# Designing a nanobody against glucosamine 6-phosphate N-acetyltransferase

The target is glucosamine 6-phosphate N-acetyltransferase from the Saccharomyceta fungi.

Target sequence: MTDLNGPLFPLSFLCPDISGKLAPDYVLRPLQLSDYRAGVLEVLKDLTTVGDISEERFTEQFEYMRARQGEYFVIIIEKIATGNVVGVGSLLVERKFIHECGLVGHIEDIAVAKSEQGKKLGIKIIGALDFIGKKIGCYKIILDCSPHNEQFYVKCGYSNAGFEMTKRFDK

Starting nanobody, numbered sequentially along the chain: QVQLQESGGGLVQPGGSLRLSCAASGSISSFYILGWYRQAPGKQRELVAAILDFGEANYADSVKGRFTISRDNAKNTVYLQMNSLKPEDTAVYYCTARAYGRRSLYWGQGTQVTVSS

Modelled complex:
Amino acid sequence: MTDLNGPLFPLSFLCPDISGKLAPDYVLRPLQLSDYRAGVLEVLKDLTTVGDISEERFTEQFEYMRARQGEYFVIIIEKIATGNVVGVGSLLVERKFIHECGLVGHIEDIAVAKSEQGKKLGIKIIGALDFIGKKIGCYKIILDCSPHNEQFYVKCGYSNAGFEMTKRFDK
Amino acid sequence: QVQLQESGGGLVQPGGSLRLSCAASGSISSFYILGWYRQAPGKQRELVAAILDFGEANYADSVKGRFTISRDNAKNTVYLQMNSLKPEDTAVYYCTARAYGRRSLYWGQGTQVTVSS
Repeated sequence: MTDLNGPLFPLSFLCPDISGKLAPDYVLRPLQLSDYRAGVLEVLKDLTTVGDISEERFTEQFEYMRARQGEYFVIIIEKIATGNVVGVGSLLVERKFIHECGLVGHIEDIAVAKSEQGKKLGIKIIGALDFIGKKIGCYKIILDCSPHNEQFYVKCGYSNAGFEMTKRFDK
Repeated sequence: QVQLQESGGGLVQPGGSLRLSCAASGSISSFYILGWYRQAPGKQRELVAAILDFGEANYADSVKGRFTISRDNAKNTVYLQMNSLKPEDTAVYYCTARAYGRRSLYWGQGTQVTVSS
């Protein structure tokens, strides 16, 4: 039976001492359906274009991801006093033939609410996603970023591996 | 509607211990966060400890190692074991709860804890 209020993925994928790594008024956990009403999309709007997403559309995306366990790891940081989402990040797991049918993690959509920036929440999000990727056996994790964000990811242990090439189809 | 009822507050000597309890009742019986806040005279409310329904707990730095939060999900009850109490722990302690699918944090009426010789 599907738990409609349950998490996107089991808590067992997260670092065991996750609460001890944050200031006491924050909790880091998997995305859940009620985060639609807790501001997860508003945090993402600080990062890029989100558009108008109905609760029905959000639910469809959530259930698509939940049905594919091991592939979609969306985590959030909640401020306990308000119940608001103040941070979000995603790890996507790519199955490949190369590296003996290896796994590559892709970090995507890292955002921290403007009012909560400067509190090292972003580093904690990256660290949690790194732990998941390592735990499931990814042989590397990759991401792309704008040049002004490079030093942030260097602090997280990442190094420059090349250039992102893009071709857009929405223009 | 949710009611939170605290108990266990009182007067205690420095170095002593108290155990606070809070039972939740009403139309909602499933809470993913239970916790305790406190407010000392002239200060803002601060989080003391919170515990998720999966058992993960957060503590304020000022109480880490001295206080332990626990929960009994069958009774919808949260406990705060307070050891090695100091005068600076004197405050009104408020029980709090958040239910799945709800944004509101529910609050109890508070219980006074006084640490004094």

Every structure and change in binding described here is a computer prediction, with nothing measured.

## CDR2 and its CDR1 neighbours

How should a variant with Glu56Ile, Ala57Ile and Asn58Arg rank against the starting design?

Above it in predicted binding, so it becomes the reference, the best design so far. In CDR2, Glu56 lay against target Ile18 and Ser19 and hydrogen-bonded to the Ser19 backbone, whereas Ile56 rests on Ser19 and Gly20. Arg58 moves the hydrogen bonds of Asn58 from the target backbone at Pro24 and Tyr26 to Ser19 and Leu22. Residue 57 makes no lasting contact either way. The pose also shifts, and this round cannot apportion the credit.

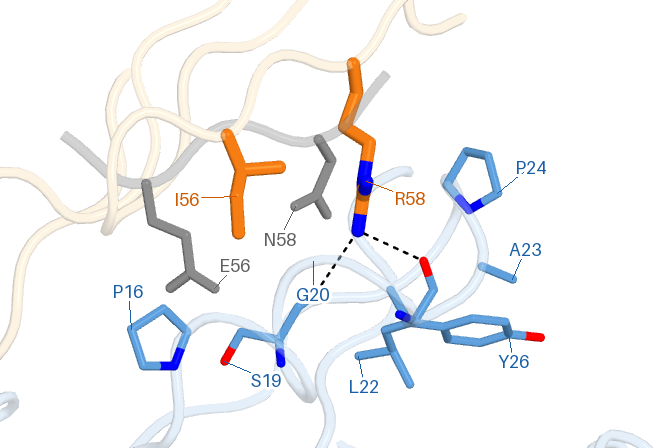
Asn58Arg and Glu56Ile near target Ser19, Gly20, Leu22 and Pro24, with old side chains gray, new ones orange and target residues blue. Dashes in these pictures mark polar contacts in a single prediction; only those that persist from model to model count as bonds in the text.

Where does Ile56Glu land relative to the reference?

Far below it, the model predicts. Ile56 sat against target Ser19 and Gly20, but with glutamate restored no reliable pose emerges. Isoleucine therefore seems important in this setting, perhaps because shielding a charge from water is costly.

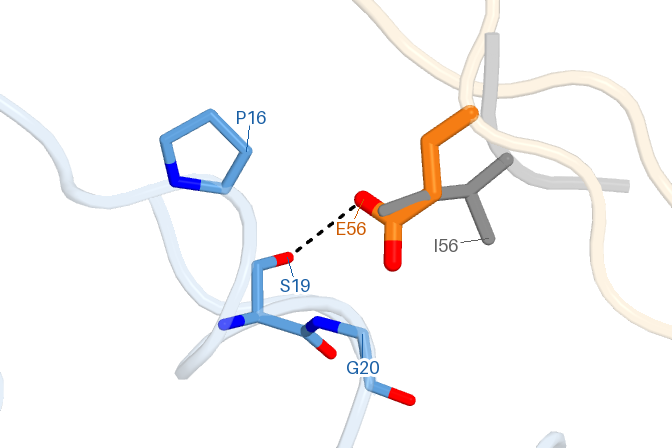
Ile56Glu beside target Pro16, Ser19 and Gly20.

Would Tyr32Arg, Phe54Leu and Ile56Phe together loosen the nanobody's grip?

Yes, its predicted grip loosens. In CDR1, Tyr32 hydrogen-bonded to target Arg29, Gln32 and Glu78. Arg32 forms a salt bridge with Glu78 but brings positive charge close to Arg29. As the pose shifts, Leu54 keeps target Leu11 and reaches Pro7, giving up Leu14, Pro16 and Ser19, while Phe56 settles on Leu11 and Val27. Charge repulsion may contribute, but no swap is isolated.

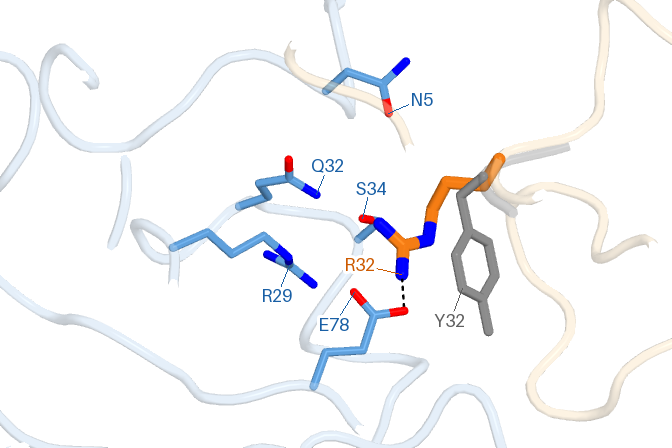
Tyr32Arg near target Arg29, Gln32 and Glu78, with the old binder overlaid on the new pose.

What are Ser30Gly, Tyr32Ser and Arg58Tyr likely to do to binding?

Likely diminish it greatly, and the model cannot place this variant with confidence. Ser30 had no stable contact, but Tyr32 bonded to target Arg29, Gln32 and Glu78, and Arg58 to the Ser19 and Leu22 backbone. Serine is probably too short to stand in for the first, and tyrosine has too few hydrogen-bond donors for the second. Any of the swaps could be responsible.

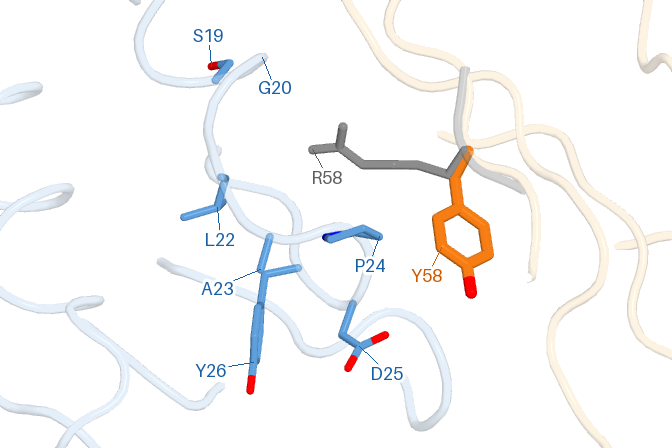
Arg58Tyr near target Ser19, Leu22 and Pro24, with the variant overlaid on the earlier pose.

How should Leu52Phe rank against the reference?

About level in predicted binding, so leucine stays. Leu52 in CDR2 touched target Ile80, and the larger ring adds Val27. The pose shifts, however, and the nanobody's Ile33 loses its contact with Ile80 and Tyr37 its hydrogen bond there. Gains and losses may cancel.

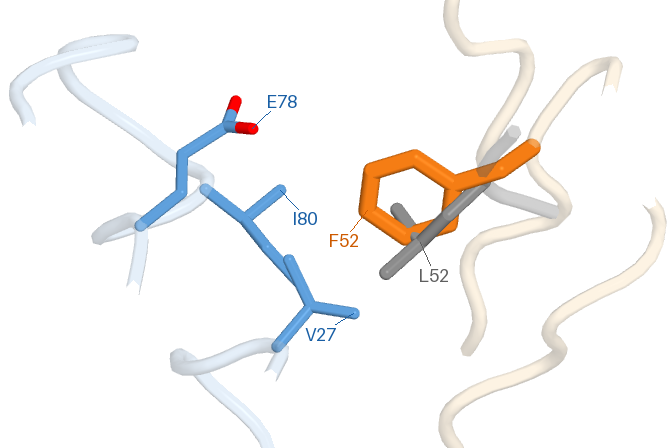
Leu52Phe near target Val27 and Ile80, with the old binder overlaid on the new pose.

Where does Phe54Trp land?

Above the reference in the prediction, and it takes over that role. Phe54 lay on target Leu11, Leu14, Pro16 and Ser19. In a shifted pose, Trp54 keeps Leu11 and covers Gly6, Pro7 and Gln32, while the nanobody's Ile56 also reaches Leu11. The broad indole ring plausibly suits the target's N-terminal loop, where glycine and proline offer surfaces for a flat side chain.

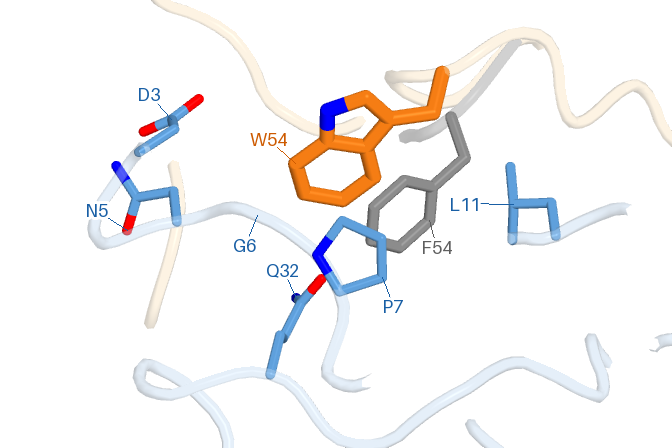
Phe54Trp near target Gly6, Pro7, Leu11 and Gln32, with the old binder overlaid on the new pose.

## CDR3 and position 58

Would Arg58Gln, Tyr100Thr and Arg103Trp together loosen the grip?

Yes, the modelled grip loosens greatly. Arg58 now bonds to the target backbone at Ser19, Leu22, Ala23 and Tyr26, and glutamine retains only the Ser19 and Tyr26 bonds. In CDR3, Tyr100 spanned target Asn5, Gln32 and Ser34, whereas threonine just grazes Asn5. Trp103 lies against target Arg37, Ala38 and Gly83 but lacks arginine's hydrogen bonds to Arg37, Ala38 and Asn84. Each swap gives something up, and their shares are unknown.

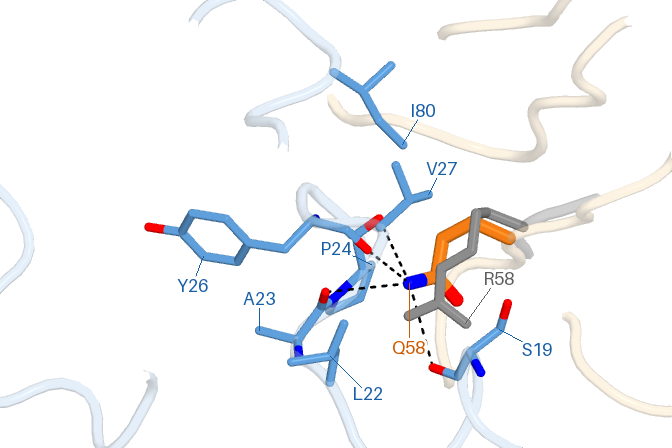
Arg58Gln near target Ser19, Leu22, Ala23 and Tyr26.

What is Tyr100Asn likely to do to binding?

Likely diminish it sharply. Asparagine hydrogen-bonds to target Asn5 but gives up the ring's packing against Asn5, Gln32 and Ser34. New backbone hydrogen bonds from the nanobody's Trp54 and Arg98 do not compensate. Although this patch is polar, covering it seems to matter more than bonding to it.

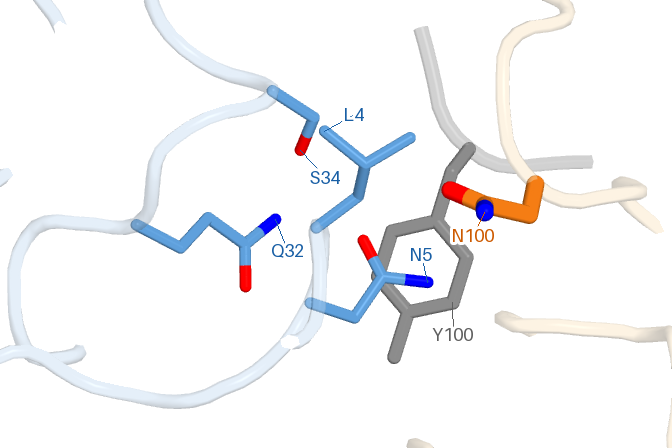
Tyr100Asn near target Asn5, Gln32 and Ser34.

How should Arg102His rank against the reference?

Above it in predicted binding, making this the new reference. Neither side chain at this CDR3 position stays in touch with the target. Elsewhere, Arg58 gains target Val27 and Ile33 loses target Ile80. The contacts do not explain the improvement, though reduced positive charge or a change in loop shape might.

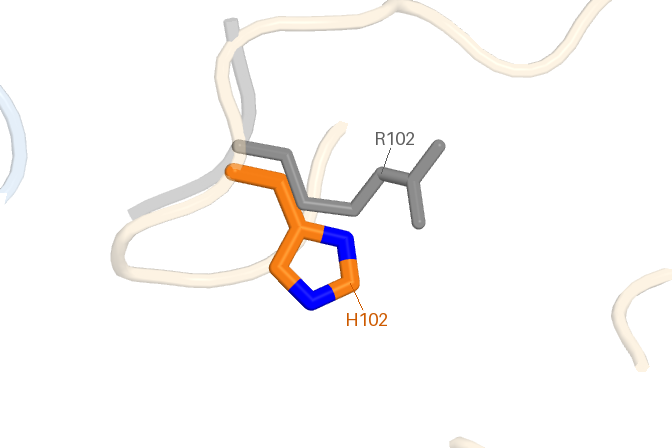
Arg102His, with no target residue close enough to be drawn.

Where does Arg103Leu land?

Below the reference, by the model's estimate. Arg103 hydrogen-bonded to target Asn84 and to the backbone of the helical residues Arg37 and Ala38. Leucine only brushes Arg37, Thr82 and Asn84. The site appears to favor a long hydrogen-bond donor, consistent with the bonds that Trp103 also lost.

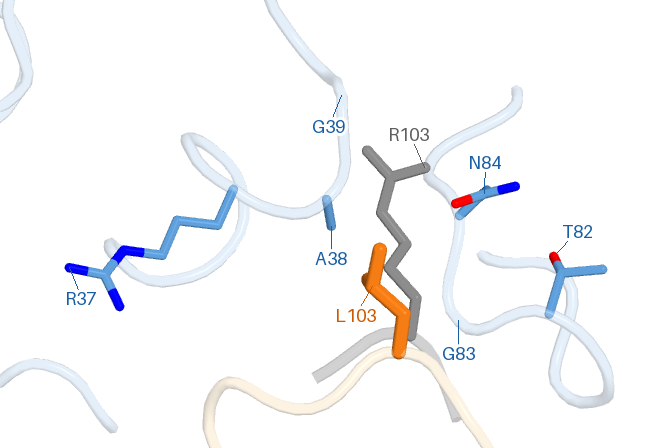
Arg103Leu near target Arg37, Ala38, Thr82 and Asn84.

## The CDR2 face

Would Ile56Glu loosen the grip of the current reference?

Yes, the predicted grip is far looser. Ile56 now lies on target Leu11, Val27 and Arg29. Glutamate leaves that patch to hydrogen-bond with target Ser19, and neighbouring Trp54 loses target Gly6 and Pro7. With the same result in two backgrounds, position 56 seems to need a nonpolar side chain, which may also support the tryptophan's placement.

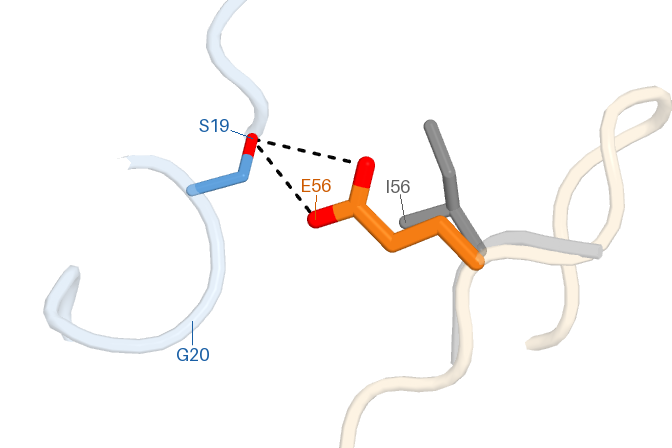
Ile56Glu near target Ser19 and Gly20, with the old binder overlaid on the new pose.

What is Arg58Lys likely to do to binding?

Likely little or nothing, so arginine stays. Lysine keeps the backbone bond to target Tyr26 and the packing on Val27 and Ile80, and adds Pro24. It drops the bonds to Ser19, Leu22 and Ala23. Length and positive charge may thus matter more than arginine's full hydrogen-bond network.

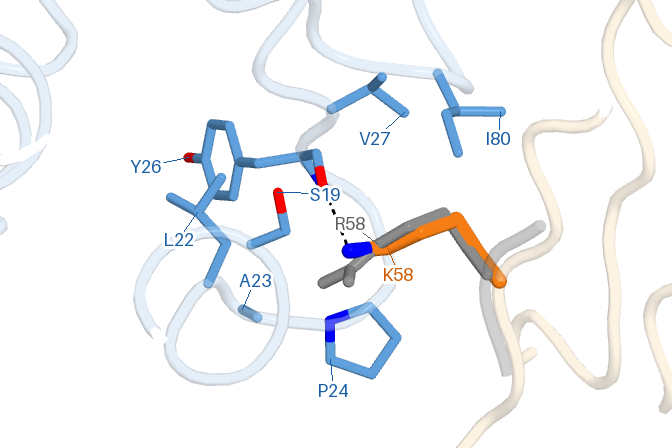
Arg58Lys near target Pro24, Tyr26, Val27 and Ile80.

How should Leu52Phe rank against the current reference?

Below it in predicted binding. Leu52 now touches target Val27, and phenylalanine again spans Val27 and Ile80. But Trp54 loses target Gly6 while gaining Arg29, and Arg58 loses Val27. A ring that was tolerated earlier may now crowd its neighbours, showing how a swap's effect can depend on its surroundings.

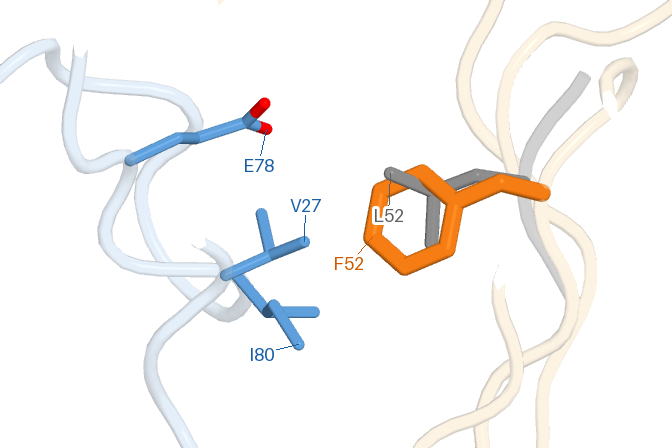
Leu52Phe near target Val27, Glu78 and Ile80.

## The tyrosines of CDR1 and CDR3

Where does Tyr32Ala land?

Below the reference, the model predicts. Tyr32 hydrogen-bonded to target Arg29 and Glu78 on the strands and lay against Gln32 and Glu78. Alanine holds none of these, and the nanobody also loses hydrogen bonds from Arg98 to target Ile80 and from Arg103 to target Asn84. The tyrosine probably both grips the target and helps position CDR3.

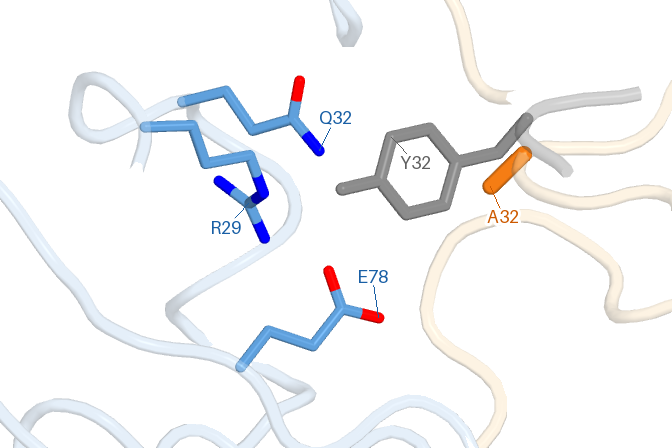
Tyr32Ala near target Arg29, Gln32 and Glu78.

Would Tyr100Pro loosen the grip?

Yes, the modelled grip loosens. Tyr100 rested on target Asn5 and Ser34, and proline keeps only Asn5. New contacts with Asn5 from the nanobody's Tyr32 and Asp53 fall short of making up for it. Like threonine and asparagine, proline seems too small to span this patch.

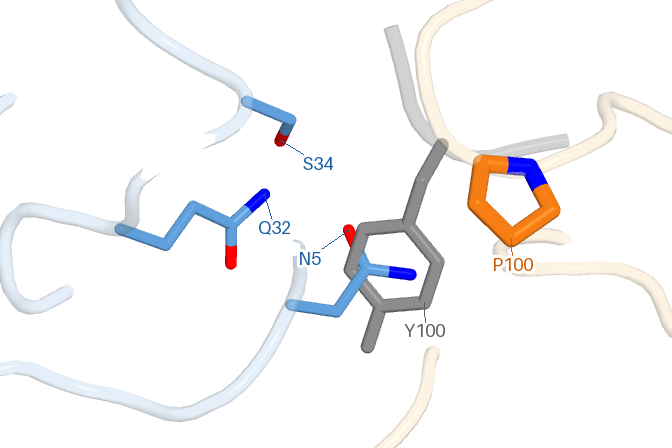
Tyr100Pro near target Asn5, Gln32 and Ser34.

## The whole interface

The best design carries Phe54Trp, Glu56Ile, Ala57Ile, Asn58Arg and Arg102His. It is predicted to bind far better than the start, with moderate confidence in the modelled interface.

Its sequence: QVQLQESGGGLVQPGGSLRLSCAASGSISSFYILGWYRQAPGKQRELVAAILDWGIIRYADSVKGRFTISRDNAKNTVYLQMNSLKPEDTAVYYCTARAYGHRSLYWGQGTQVTVSS

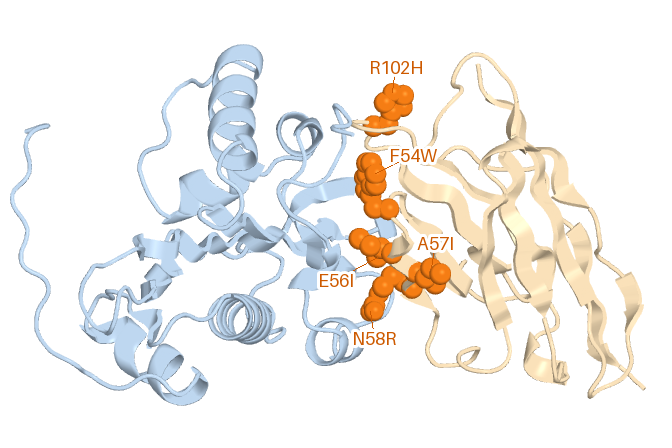
The final complex, with the target pale blue, the binder pale orange and side chains that differ from the start as orange spheres.

What does this target want from a binder?

In CDR2, the predictions favor a broad aromatic at 54 over the target's N-terminal loop and Leu11, isoleucine at 56 against Leu11 and Val27, and a modest hydrophobe at 52. Position 58 suits arginine or lysine reaching the target backbone.

They also favor tyrosine at 32 for target Arg29 and Glu78, tyrosine at 100 across Asn5 and Ser34, and arginine at 103 for the Arg37 and Ala38 backbone and Asn84. The nanobody's Arg98 forms a salt bridge with target Glu78 but was never varied. Histidine is preferred to arginine at 102 for unclear reasons.

The predictions argue against glutamate at 56, small side chains at 32 or 100, leucine at 103, and extra bulk at 52 in the Trp54 design.